Designing a minibinder against a HigB family toxin

The target is a bacterial HigB family toxin from a type II toxin-antitoxin system.

Here is the target's sequence: MQIIAKSTLRAFWEKHPQAETPLKTWHAVVRNANWAGPSDVKSMFGANVDFVSDNRIIFDISGHKYRLVVHVAYPFKRVLIKFMGTHDEYDKINPEKV

And here is the minibinder we start from: SPAALARRRLRRRARRLIRRLKRLVRRARRRAKRRGASPRTKEIINSADQYADSVNPEDDDLTKAQVDQILGEAIAAMESILAQ

Here is the predicted structure of the unmutated complex.
Amino acid sequence: MQIIAKSTLRAFWEKHPQAETPLKTWHAVVRNANWAGPSDVKSMFGANVDFVSDNRIIFDISGHKYRLVVHVAYPFKRVLIKFMGTHDEYDKINPEKV
Amino acid sequence: SPAALARRRLRRRARRLIRRLKRLVRRARRRAKRRGASPRTKEIINSADQYADSVNPEDDDLTKAQVDQILGEAIAAMESILAQ
Repeated sequence: MQIIAKSTLRAFWEKHPQAETPLKTWHAVVRNANWAGPSDVKSMFGANVDFVSDNRIIFDISGHKYRLVVHVAYPFKRVLIKFMGTHDEYDKINPEKV
Repeated sequence: SPAALARRRLRRRARRLIRRLKRLVRRARRRAKRRGASPRTKEIINSADQYADSVNPEDDDLTKAQVDQILGEAIAAMESILAQ
């Protein structure tokens, strides 16, 4: 999958250094994945993903510290980063509207 | 400077392509509502709409090639749907 954009993740871990290794790991795993649909994502990440409308996925990063919201464009093999934040920042947003 | 001018031109191009993409998505959605569309076609339309929101013209890491690839793919997909 092509990820758009790694710069969003980098900006976040520059402010939150403990997020760097988990987000680099997430990026590497997803970059090398070839997802045909939501079941492939669920098989890969298990309990650490929630599915919402419009092919959006909420990733739980580092044991509830961080939330990553993406849109998965399965026809284009792309992952569009919509939101990257702490758990507290995530509680203030609507994951379907970011 | 030449670099600052090139970046301003890239931002302007990205905004123009985003506006074009948004118009094409609206047209494709209206046609899909009027004529019906497959689940795959609806998924393609929704993903193209998400591209318009996900490309930030102010992102200093964007290149002209990336802007053209990302937005150009979505525009071409909408044009293909509308040509059917």

All the structures and outcomes we discuss are computed predictions, and real binding may behave differently.

We begin with S47W, in the binder's second helix, and this mutant is predicted to bind more weakly than the start. A small serine becomes a bulky tryptophan. Neither design can be placed on the target with confidence, so we have no contacts to explain the difference. The starting design stays as our running best.

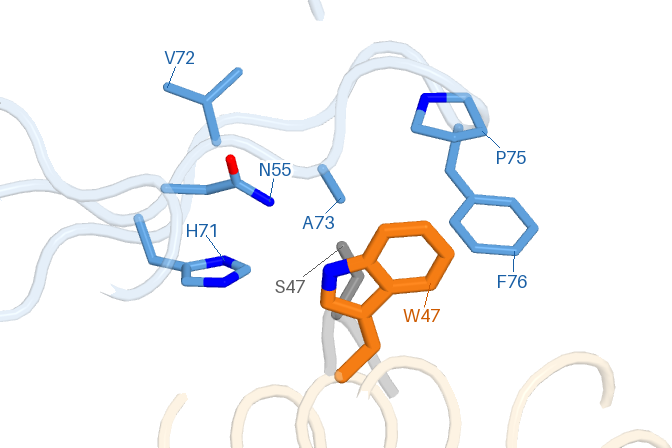
S47W is shown with the old side chain in gray, the new one in orange, and target residues, including His71, Ala73 and Phe76, in blue. Throughout, dashed lines are the polar contacts of just the one model drawn; a bond that most other predictions lack is treated as absent in the text.

With Q50D, a turn along the same helix, predicted binding is also weaker. Glutamine gives way to a shorter, negatively charged side chain. The binder's placement remains uncertain, so we cannot say what that charge meets, and we keep glutamine.

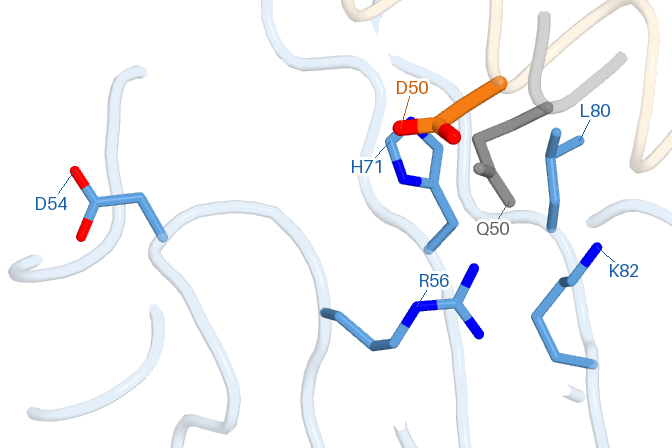
Q50D is shown with target residues Asp54, Arg56, His71, Leu80 and Lys82.

Next comes S47N, which is predicted to bind more weakly than the start. Asparagine keeps the position polar and is much closer to serine in size than tryptophan is. Still, no reliable arrangement of the complex emerges to tell us why it does worse.

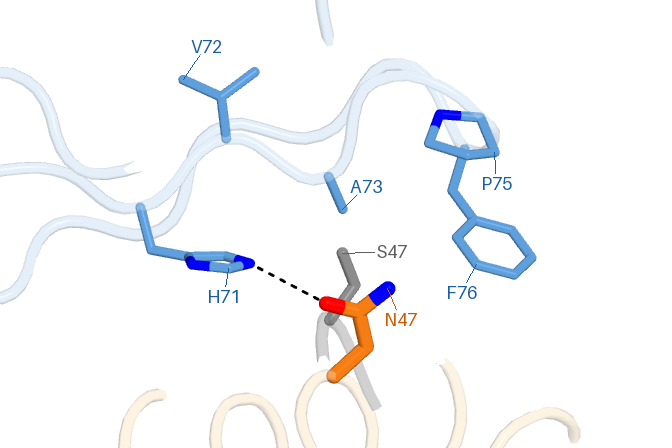
S47N appears alongside target residues His71, Ala73, Pro75 and Phe76.

Q50P likewise weakens predicted binding. Proline has no backbone amide hydrogen to donate and tends to disrupt the middle of a helix. That is a plausible cost here, although without a trustworthy interface it is an inference from general chemistry alone.

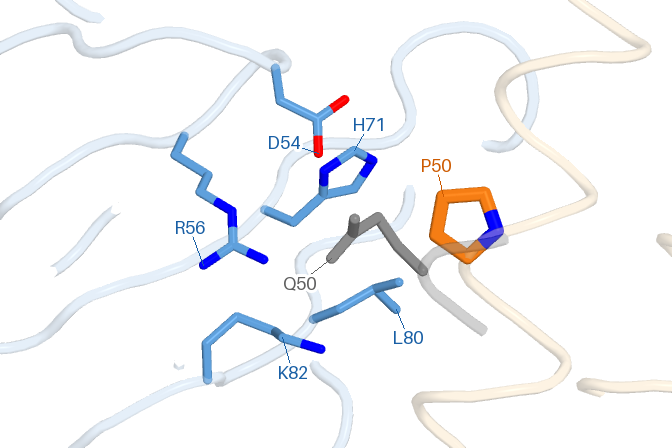
Q50P is drawn with the target's Asp54, His71 and Lys82.

Now we try Y51R, and the mutant is expected to bind more weakly. An aromatic ring on the second helix is exchanged for a long, flexible, positively charged side chain. Where the binder sits is still in doubt, so the cause is unclear.

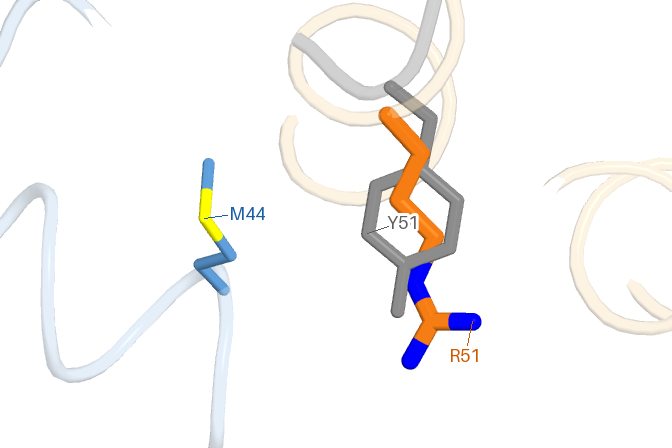
Y51R is shown with target Met44, with the old binder laid onto the new pose.

For E43K, the prediction is again weaker binding. This mutation reverses a charge near the beginning of the second helix. There are no dependable contacts to compare, and the unmodified design is still the running best.

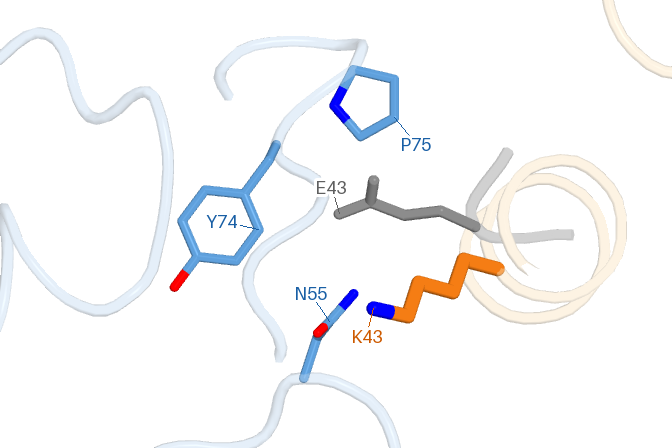
E43K appears with target residues Asn55, Tyr74 and Pro75.

Next comes Q50H, which is predicted to bind more tightly. The binder now takes up a definite position, with its His50 hydrogen bonding to target Asp54, His71 and Lys82 and resting against Asp54 and His71. Histidine offers a flat ring that can both donate and accept hydrogen bonds. That combination probably suits this polar patch of mixed charge better than glutamine, aspartate or proline does. We carry Q50H forward.

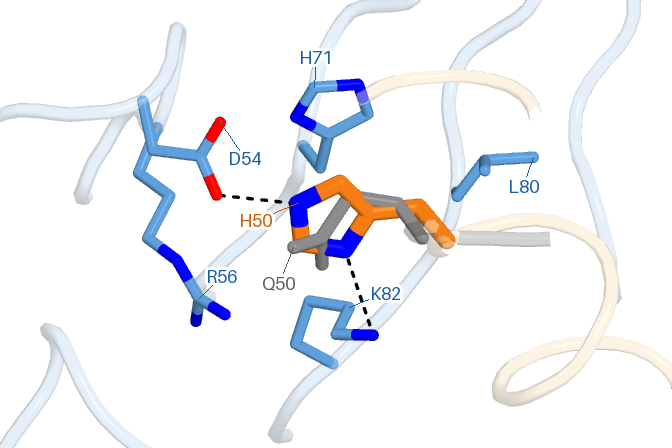
Q50H is shown with target residues Asp54, Arg56, His71, Leu80 and Lys82.

With H50I, predicted binding is far weaker than for our new running best. Isoleucine's side chain cannot make the hydrogen bonds that histidine makes to target Asp54, His71 and Lys82, and the binder's placement becomes uncertain again. Hydrophobic bulk is apparently no substitute for a polar ring here, so histidine stays.

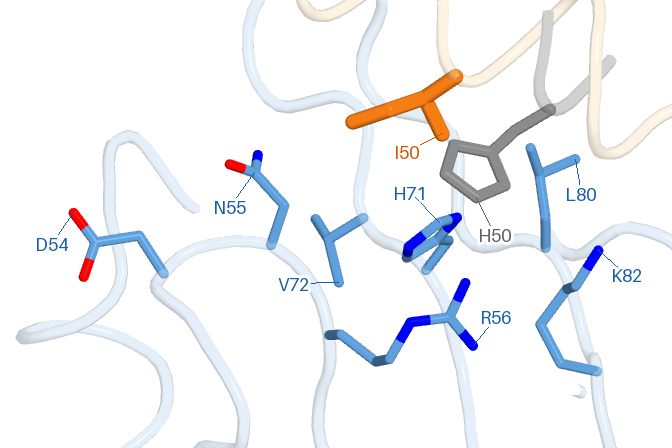
H50I is drawn with the target's Asp54, His71 and Lys82.

D59W, in the loop between the binder's second and third helices, is modelled to bind more weakly. The aspartate hydrogen bonds to target Ser7, whereas tryptophan gives up that bond and lies against target Ala5. Contact with so small a residue probably does not repay the lost polar interaction. We keep the aspartate.

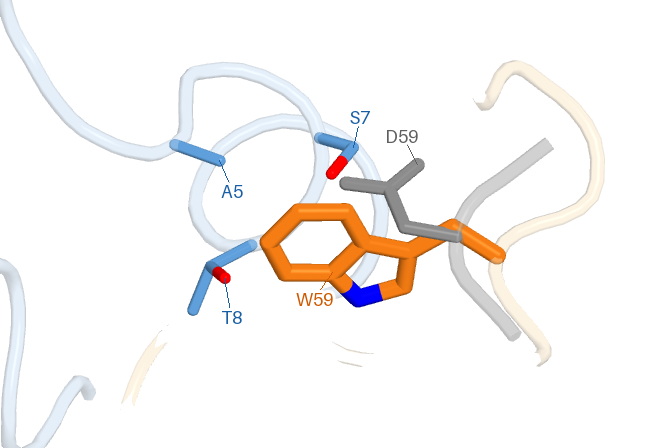
D59W appears with target residues Ala5, Ser7 and Thr8.

Moving to the third helix, we have A74P, and it is predicted to bind more tightly. The alanine has no consistent contact with the target, and the proline only grazes target Phe76. Over on the second helix, binder Asn46 gains a hydrogen bond to target Asp54. Proline may bend the third helix and adjust how the binder sits, but the local contact explains little. The running best is now Q50H+A74P.

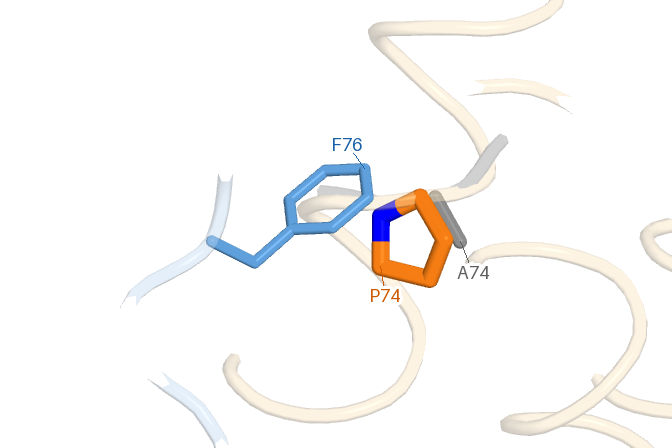
A74P is shown with target Phe76.

I70V, also in the third helix, gives weaker predicted binding. Both isoleucine and valine contact target Ile4, and in the mutant binder Pro74 settles against target Phe76. Valine is one carbon smaller and may cover that hydrophobic Ile4 less fully, though no lost contact accounts for the result. Isoleucine stays.

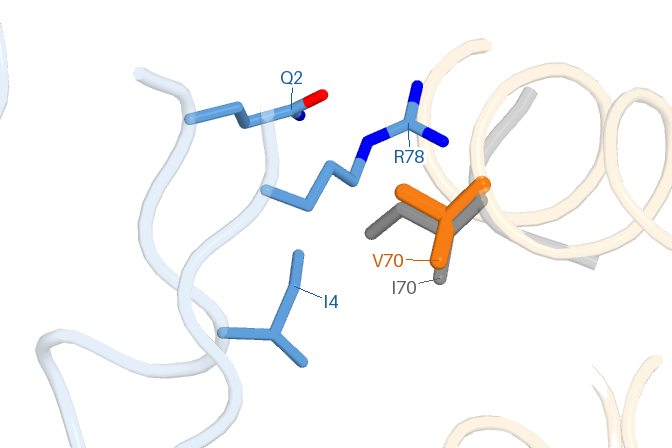
I70V is drawn with target residues Gln2, Ile4 and Arg78.

The N46Y mutant is expected to bind far more weakly. Binder Asn46, on the second helix, hydrogen bonds to target Asp54; with tyrosine there, the complex can no longer be modelled reliably. The large ring may both forfeit that bond and crowd the polar patch used by binder His50. We keep asparagine.

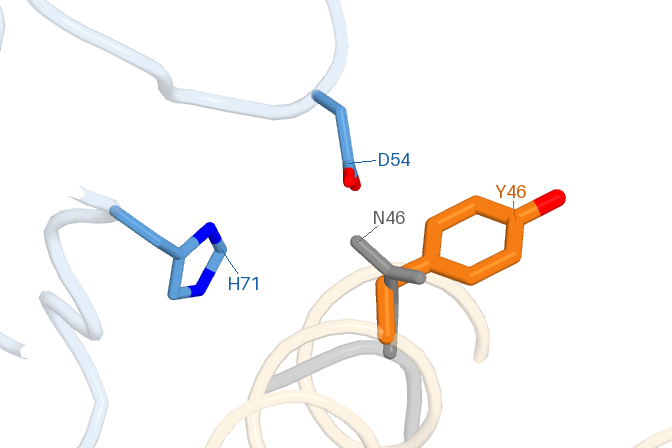
N46Y appears with target residues Asp54 and His71.

With E43Q, predicted binding is about the same. Glutamate hydrogen bonds to target Asn55 and leans on target Pro75, while glutamine keeps only the proline contact. This suggests that neither the negative charge nor that hydrogen bond contributes much. The mutation is not carried forward.

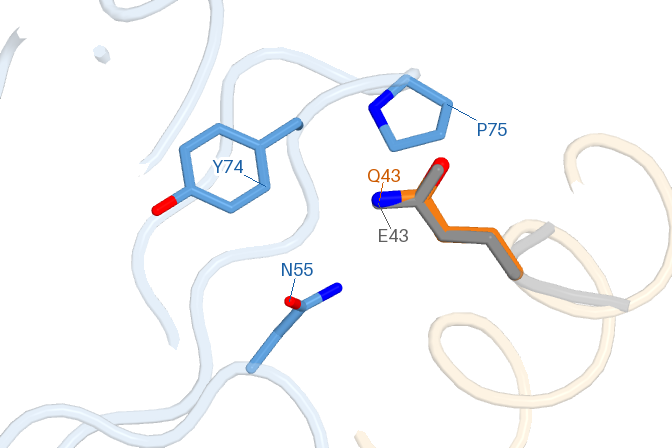
E43Q is shown with the target's Asn55, Tyr74 and Pro75.

Back on the third helix, E73F is predicted to bind more weakly. Binder Glu73 lies against target Phe76 and forms a salt bridge with target Arg78. Phenylalanine preserves the packing but cannot pair with the charge. Elsewhere, binder Asp53 gains a salt bridge to target Lys82, and binder Asp61 loses contact with target Ser7. The lost bridge to the arginine is a likely cost, and we retain glutamate.

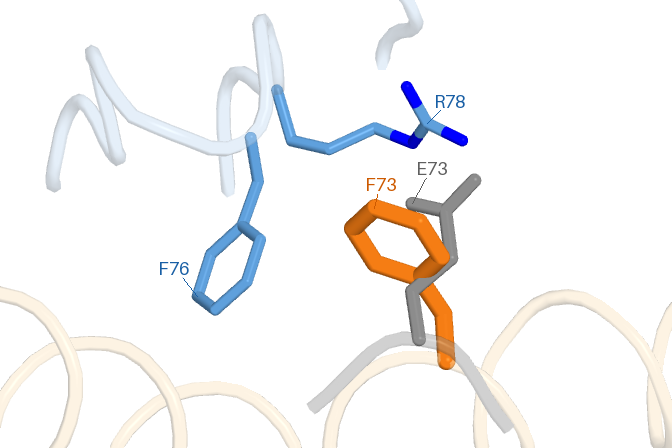
E73F is drawn with target residues Phe76 and Arg78.

In the loop, D61N leads to weaker predicted binding. Aspartate forms a salt bridge with target Arg10 and sits against target Ser7. Asparagine loses the bridge and only brushes the serine. Because the two side chains are so alike in size, the charge is probably what matters. The running best remains Q50H+A74P.

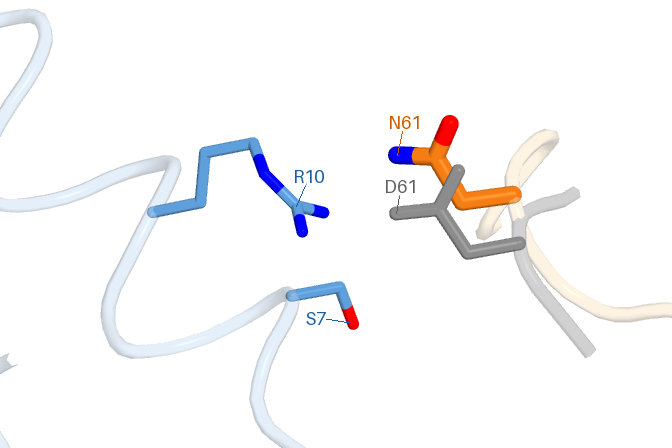
D61N appears with target residues Ser7 and Arg10.

Now we try Y51I, in the second helix, and the mutant is predicted to bind far more tightly. Isoleucine touches the same target residues as tyrosine: Phe76, Arg78 and Leu80. The differences lie around it. Binder Ala48 now meets target Phe76, and binder Gln69 and Ile70 gain backbone hydrogen bonds to target Arg78. Meanwhile, binder Ser47 loses a hydrogen bond to target His71, and binder Asp61 loses its contact with target Ser7.

A reasonable inference is that a compact hydrophobic side chain lets both helices settle closer to the target. Arginine, tried here in the starting design, is neither compact nor hydrophobic. We carry forward Q50H+Y51I+A74P.

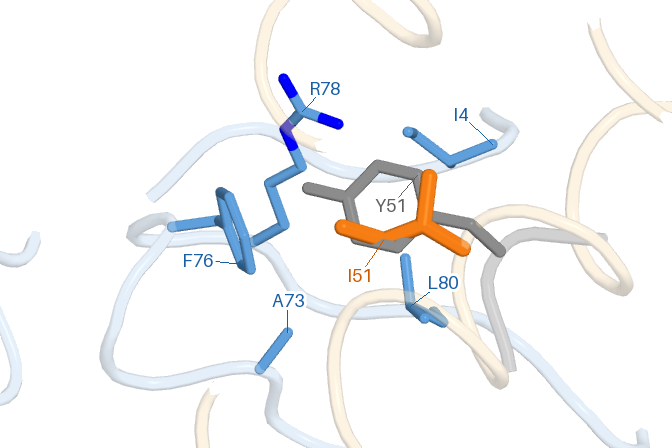
Y51I is shown with target residues Ile4, Ala73, Phe76, Arg78 and Leu80.

For S47L, the prediction is far weaker binding. Serine fits against target Ala73 and Phe76, and leucine reaches both of these and target Pro75 as well. But binder Glu43 and Ile44 lose their contacts with that proline, and binder Asn46 loses its hydrogen bond to target Asp54. A new contact between binder Ile70 and target Gln2 does not make up the difference. Leucine seems to wedge this end of the second helix away from the target, so serine stays.

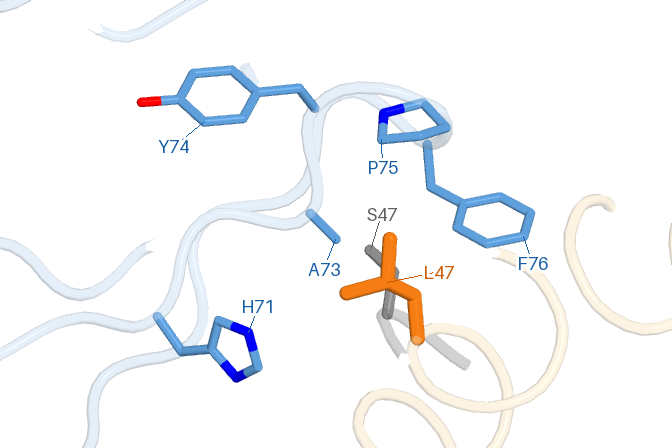
S47L is drawn with the target's His71, Ala73, Pro75 and Phe76.

At the same position, S47D leaves predicted binding essentially unchanged. Aspartate keeps the contacts with target Ala73 and Phe76 and adds a hydrogen bond to target His71, while binder Ala48 loses touch with target Phe76. The gain and loss may cancel. A short polar side chain can apparently fit, though that is no guarantee, since asparagine did worse than serine in the starting design. The running best keeps its serine.

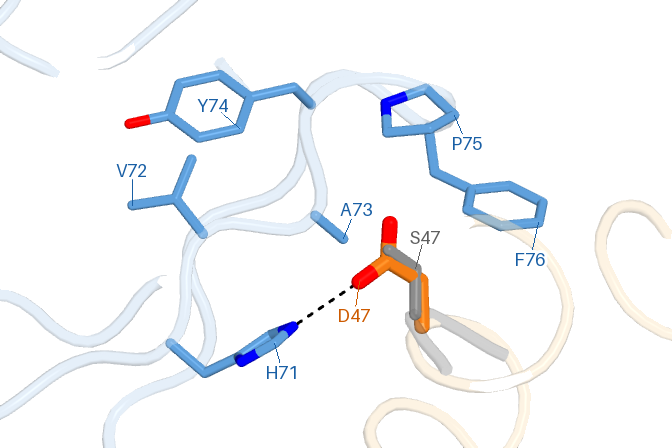
S47D appears with target residues His71, Ala73, Pro75 and Phe76.

The best design overall is therefore Q50H+Y51I+A74P. It is predicted to bind far more tightly than the start, and its interface is modelled with confidence.

Here is its sequence: SPAALARRRLRRRARRLIRRLKRLVRRARRRAKRRGASPRTKEIINSADHIADSVNPEDDDLTKAQVDQILGEPIAAMESILAQ

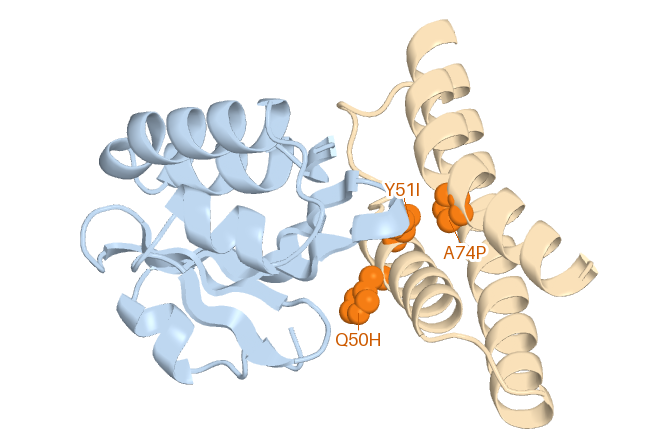
The whole final complex is shown with the target in pale blue, the binder in pale orange, and the side chains that differ from the start as orange spheres.

So what does this target want from a binder? At the polar patch formed by target Asp54, His71 and Lys82, the predictions favor histidine at binder position 50, supported by a hydrogen-bonding asparagine at 46. Against target Phe76, Arg78 and Leu80, they favor a compact hydrophobic residue, isoleucine, at binder position 51. Target Phe76 is also surrounded by binder Ile44, Ser47, Ala48, Pro74 and Ala77. Among these, position 47 does best when small, with serine and aspartate about equal, and position 74 prefers proline to alanine.

Further out, the predictions favor isoleucine at binder position 70 against target Ile4, and acidic side chains where the target offers a partner: binder Glu73 for target Arg78, binder Asp61 for target Arg10, and binder Asp59 for target Ser7. Binder position 43 accepts glutamine about as well as glutamate.

The changes to avoid in the binder, according to these predictions, are bulky residues at 46 and 47, replacing the histidine at 50, shortening the isoleucine at 70, and removing the acids at 59, 61 and 73. Judge each side chain by what happens to its neighbors, too, because one that gains a contact of its own can cost the surrounding interface much more.